# Designing a nanobody against a RadC homolog

The target is a DNA repair protein RadC homolog from Enterobacterales, possibly a single domain of it: MAHQEREVFIVMYLDNQHCLLGCETLFTGTLSHTEVHPREVVKLALKHNAAAVILAHNHPSGTREISQQDKHITQRIVKALALVEVRVLDHLVVGNEVVSFAEQGLL

The starting nanobody, numbered sequentially along its chain: QVQLQESGGGLVQAGGSLRLSCAASGNTVNIIWTGWYRQAPGKEREFVAGITRALTSYADSVKGRFTISRDNAKNTVYLQMNSLKPEDTAVYYCAAFDLRTLEEYWGQGTQVTVSS

All structures and outcomes here come from computed predictions of the interface, not from measurements.

## The CDR2 loop

What happens when the binder's CDR2 changes leucine 55 to tyrosine and serine 57 to glycine?

Result: Predicted affinity rises, and this design becomes the current lead. Tyr55 keeps leucine's contact with target Leu89 and also reaches His18, which Gly57 now only grazes. Binder Thr56 gains a backbone hydrogen bond to His18. The larger ring and more flexible backbone may help the loop settle, but their contributions cannot be separated.

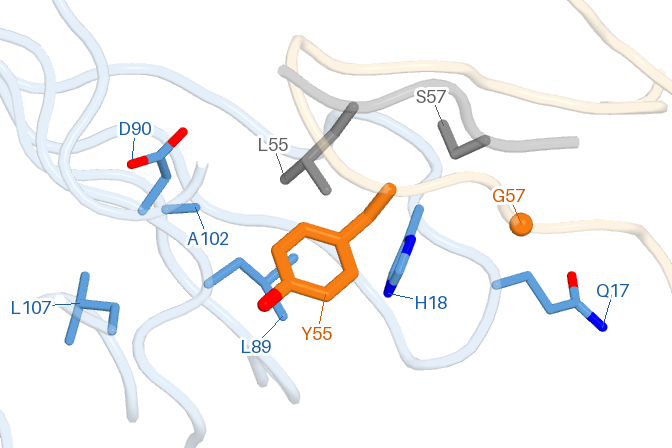
Leucine 55 to tyrosine and serine 57 to glycine near target Gln17, His18 and Leu89, with old side chains gray, new ones orange and target residues blue. In every panel, a dashed line is a polar contact in that particular model; a bond that most other predictions lack is treated as absent in the text.

## CDR1 and its neighbors

How does the binder respond to changing tryptophan 33 to serine in CDR1?

Result: The substitution is predicted to be tolerated, without gain, so the lead stands. Tryptophan lies against target Met12 and Leu20 and hydrogen-bonds to the His18 backbone, while serine merely brushes Met12. New contacts elsewhere, including binder Val29 with target Asn96, may compensate.

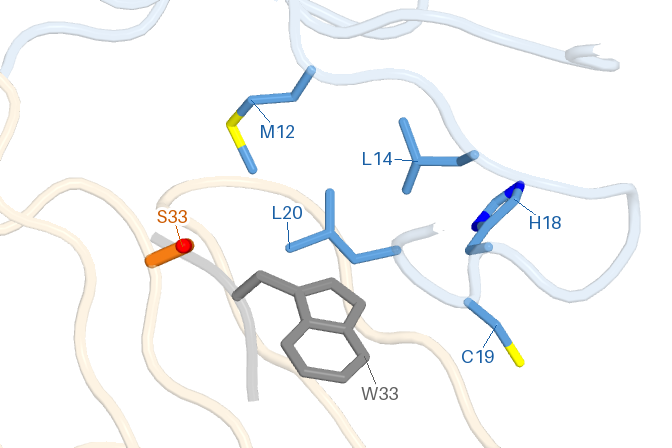
Tryptophan 33 to serine beside target Met12, His18 and Leu20.

What about changing asparagine 30 to serine and isoleucine 32 to tryptophan, both in CDR1?

Result: The modelled interface deteriorates sharply. In the lead, Asn30 hardly meets target Val94 and Val98, whereas Ile32 rests on Met12 and Leu92. The variant cannot be placed reliably. Crowding by tryptophan is plausible, though neither substitution is tested alone.

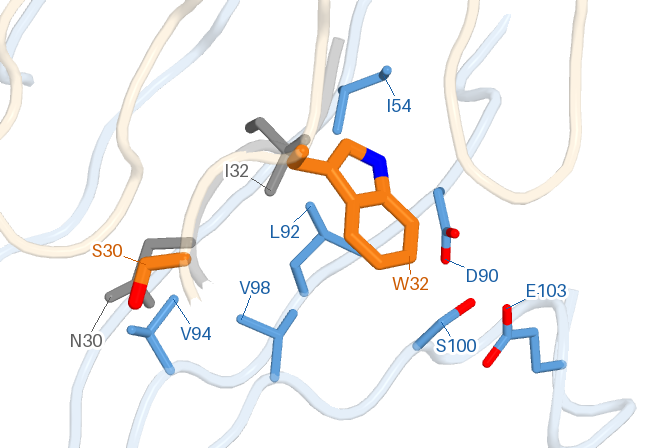
Asparagine 30 to serine and isoleucine 32 to tryptophan near target Leu92, Val94 and Val98.

What follows from changing only the binder's isoleucine 32 to tyrosine?

Result: Predicted affinity falls. Tyrosine keeps target Leu92, trades Met12 for Ile54 and hydrogen-bonds to Asp90. Meanwhile, binder Leu99 shifts from target Ile10 and Ala56 toward Leu92 and Val98. The new bond apparently does not repay the altered packing.

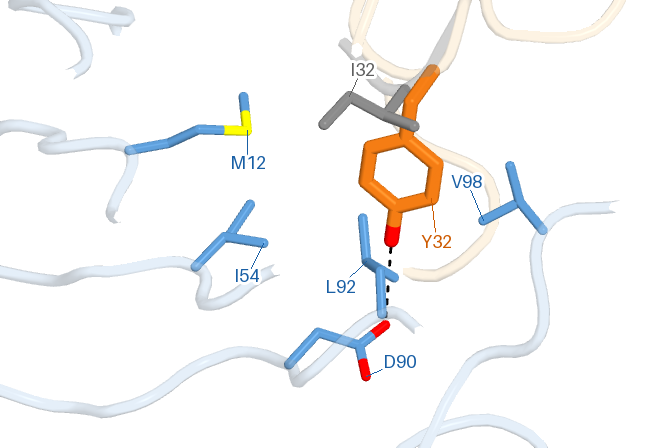
Isoleucine 32 to tyrosine among target Met12, Ile54, Asp90 and Leu92.

And if the binder's isoleucine 32 changes to arginine?

Result: This is predicted to destabilize the complex severely, and no dependable pose emerges. A long, charged side chain is probably a poor partner for the nonpolar target Met12 and Leu92 that isoleucine touches.

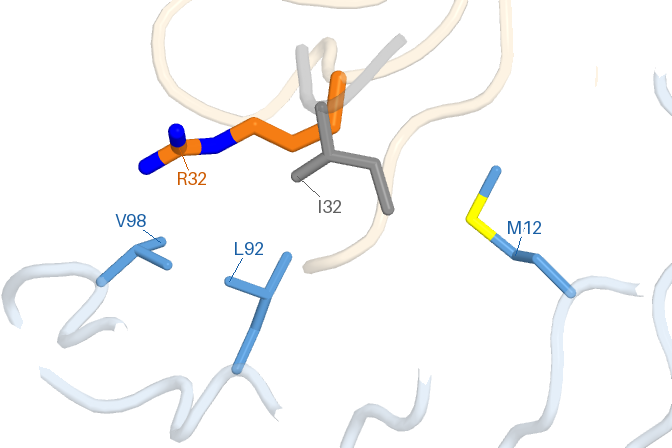
Isoleucine 32 to arginine near target Met12 and Leu92.

How does the binder fare with tryptophan 33 to lysine in CDR1, plus phenylalanine 97 to methionine in CDR3?

Result: The pair is predicted to be damaging. Both original rings contact target Met12 and Leu20, and Phe97 also reaches Cys23. The variant's placement is uncertain, but removing two rings from one hydrophobic patch may cost too much packing.

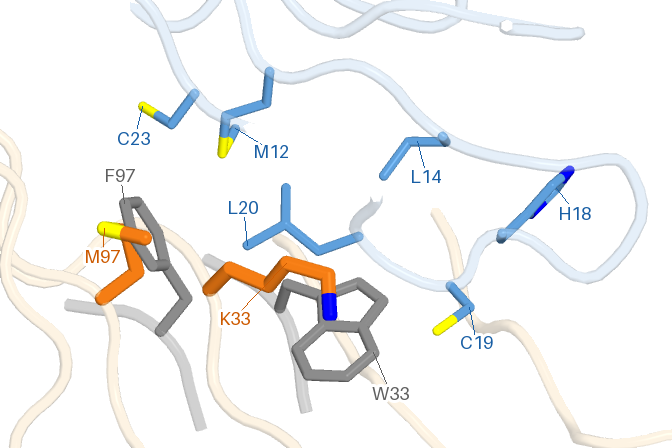
Tryptophan 33 to lysine and phenylalanine 97 to methionine near target Met12, Leu20 and Cys23.

What if the binder combines tryptophan 33 to glycine with tyrosine 55 to asparagine?

Result: Predicted affinity falls steeply, leaving no trustworthy pose. The trial removes both the ring against target Met12 and Leu20 and the ring against His18 and Leu89. Since serine is tolerated at 33, losing tryptophan's bulk seems insufficient as an explanation. Glycine's flexibility or the loss of Tyr55 could matter.

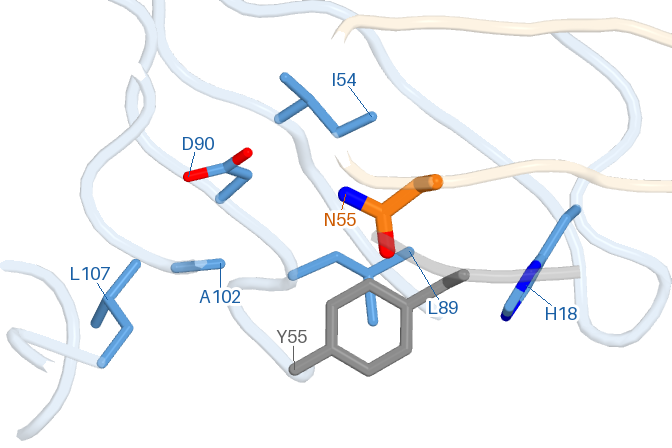
Tyrosine 55 to asparagine, one of the two substitutions, near target His18 and Leu89.

## Around the target's Gln17–Leu20 loop

What does changing the binder's alanine 59 to leucine do in CDR2?

Result: Predicted affinity is essentially unchanged, and alanine stays. Either side chain only skims target Gln17, suggesting that this position is too peripheral for the added hydrophobic bulk to count.

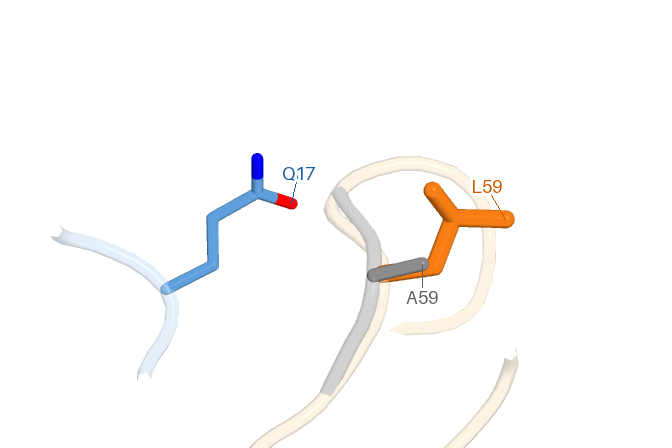
Alanine 59 to leucine beside target Gln17, with the old binder laid onto the new pose.

What comes of pairing tryptophan 33 to leucine with alanine 54 to methionine in the binder?

Result: The combination is predicted to be highly damaging. Leucine cannot supply tryptophan's side-chain hydrogen bond to target His18, and methionine adds bulk where Ala54 scarcely reaches Asp90 and Ala102. With no reliable pose, the cause remains unresolved.

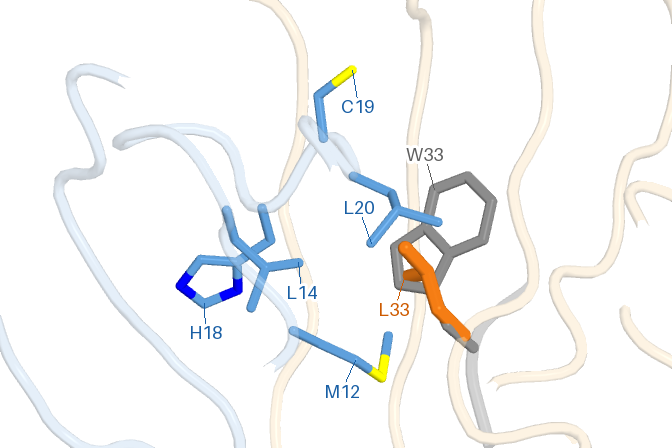
Tryptophan 33 to leucine near target Met12, His18 and Leu20, with the variant laid onto the earlier design's pose.

What is the effect of changing the binder's glycine 57 to tyrosine?

Result: The modelled interface deteriorates, and the pose becomes uncertain. Glycine sits lightly against target Gln17 and His18, where a large ring may obstruct the close approach of the two backbones.

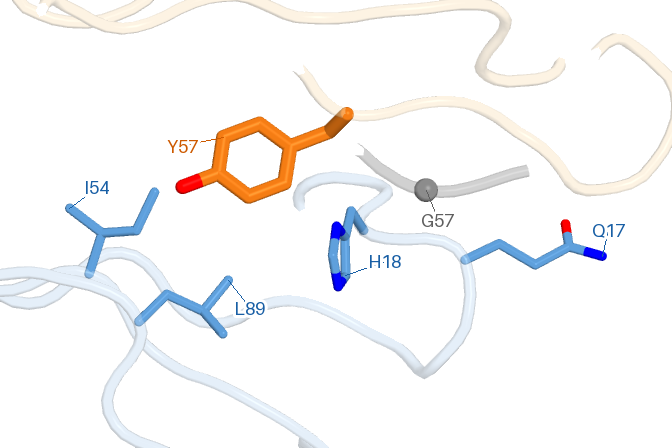
Glycine 57 to tyrosine near target Gln17 and His18.

## The two sides of CDR2

How do arginine 53 to leucine and threonine 56 to serine affect the binder?

Result: Together they are predicted to destabilize the complex, with no convincing pose. Arg53 forms a salt bridge with target Glu103 and a hydrogen bond to the Val98 backbone, and leucine can make neither. Serine could in principle retain Thr56's backbone bond to target His18, so the lost charge is the likelier, though unproven, cause.

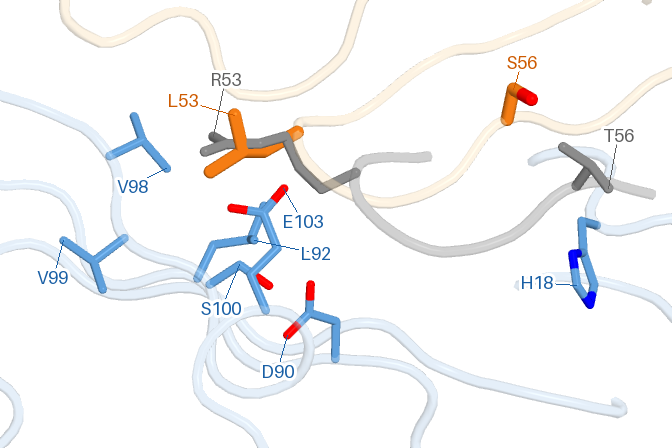
Arginine 53 to leucine and threonine 56 to serine near target His18, Val98 and Glu103.

What happens on changing the binder's glycine 57 to asparagine?

Result: Predicted affinity holds about level, so glycine remains. Asparagine goes beyond glycine's faint contact, hydrogen-bonding to the target's His18 backbone and touching Cys19. However, the pose shifts and binder Ile32 loses target Leu92, so gains and losses may cancel.

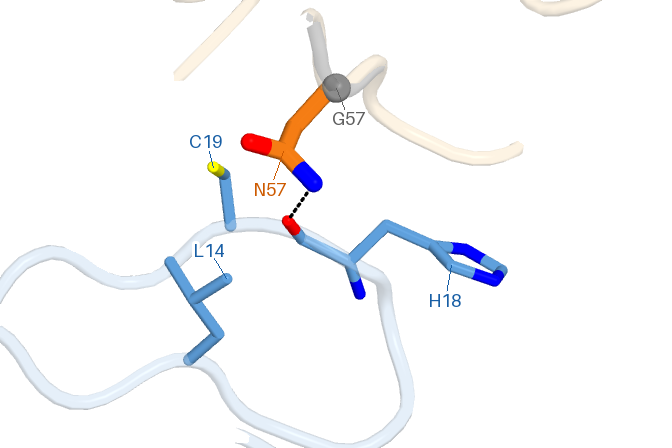
Glycine 57 to asparagine beside target His18 and Cys19, with the old binder laid onto the new pose.

What about changing the binder's arginine 53 to lysine?

Result: The modelled interface improves, making this the current lead. Lysine preserves the salt bridge to target Glu103 and the packing on Val98, and adds Ser100, while giving up Leu92 and the Val98 backbone bond. Binder Tyr55 also gains target Asp90. A slimmer positive side chain may fit better here, and arginine's extra hydrogen bond appears dispensable.

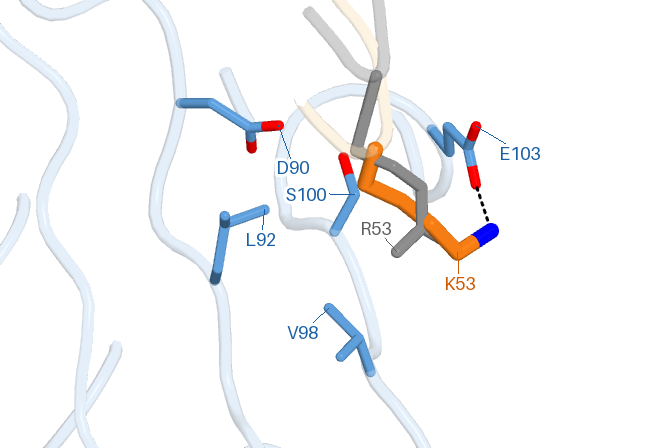
Arginine 53 to lysine near target Val98, Ser100 and Glu103.

## The target's strands and adjoining loop

How does changing the binder's isoleucine 32 to leucine play out?

Result: Predicted affinity drops sharply, and the binder has no well-defined placement. Ile32 touches target Met12 in the lead. Leucine is equally large and similarly hydrophobic but branches farther from the backbone, which suggests that shape matters here.

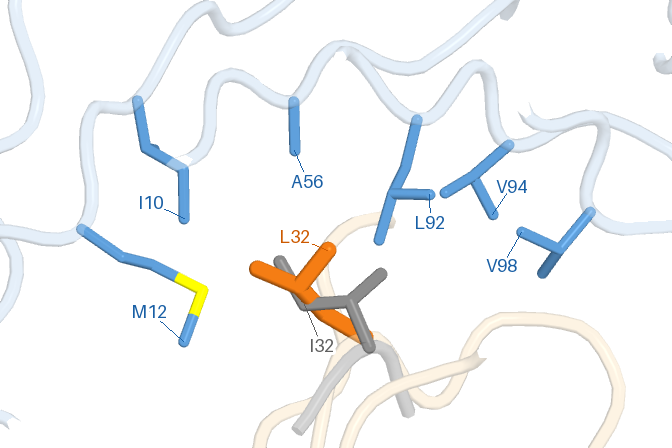
Isoleucine 32 to leucine among target Ile10, Met12 and Leu92.

What results from changing leucine 102 to glutamine in the binder's CDR3?

Result: The substitution is predicted to be advantageous and joins the current lead. Glutamine retains leucine's contact with target Val8 and adds packing and a hydrogen bond with Thr25. Its carbon stem and polar tip seem suited to this mixed surface.

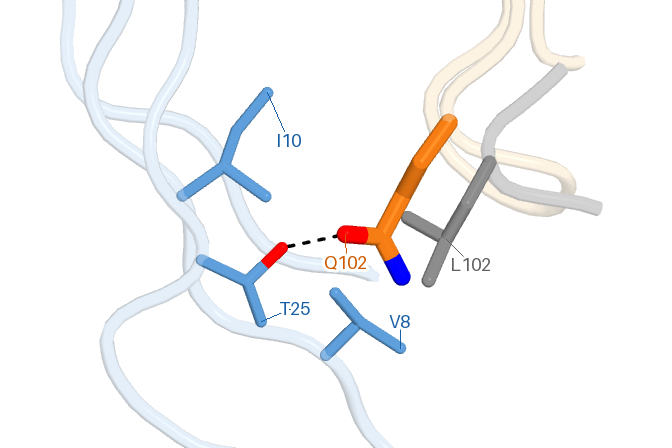
Leucine 102 to glutamine beside target Val8 and Thr25.

What if the binder changes glycine 57 to serine, its starting residue?

Result: Predicted affinity falls, so glycine is kept. Serine presses closer to target His18 and hydrogen-bonds to its backbone, but two backbone bonds disappear: binder Thr56 to His18 and binder Tyr58 to Gln17. That exchange probably explains the loss, as the tolerated asparagine makes a similar bond without this cost.

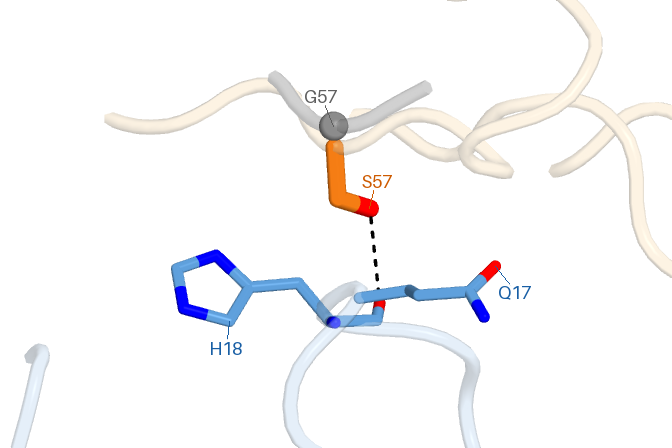
Glycine 57 to serine beside target Gln17 and His18.

## What this target wants from a binder

The best design carries Lys53, Tyr55, Gly57 and Gln102. Its modelled interface is confidently placed and far better than the starting one.

Its sequence is: QVQLQESGGGLVQAGGSLRLSCAASGNTVNIIWTGWYRQAPGKEREFVAGITKAYTGYADSVKGRFTISRDNAKNTVYLQMNSLKPEDTAVYYCAAFDLRTQEEYWGQGTQVTVSS

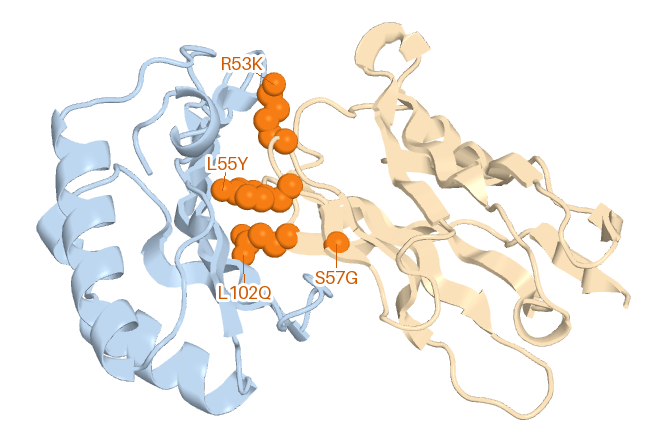
The whole final complex, with the target pale blue, the binder pale orange and side chains that differ from the start as orange spheres.

The predictions favor a hydrophobic center with a close fit. Binder Ile32 rests on target Met12 and Leu92, and is preferred over every replacement tried. Binder Phe97 covers target Ile10 and Cys23, and binder Leu99 lies among target Ile10, Ala56 and Val94, though neither is tested alone. Binder Trp33, against target Leu20, can give way to serine.

Around that center, the predictions favor matched polar partners: lysine at binder 53 for target Glu103, and glutamine at binder 102 for target Thr25. Binder Arg100 also forms an untested salt bridge with target Glu5. In CDR2, the favored arrangement puts Tyr55 against target Leu89 and keeps glycine at 57, with the neighboring backbone bonded to target Gln17 and His18.

The predictions argue against reshaping binder position 32, placing a large ring at 57, combining changes at 33 with others nearby, or gaining a side-chain hydrogen bond at the expense of existing packing or backbone bonds.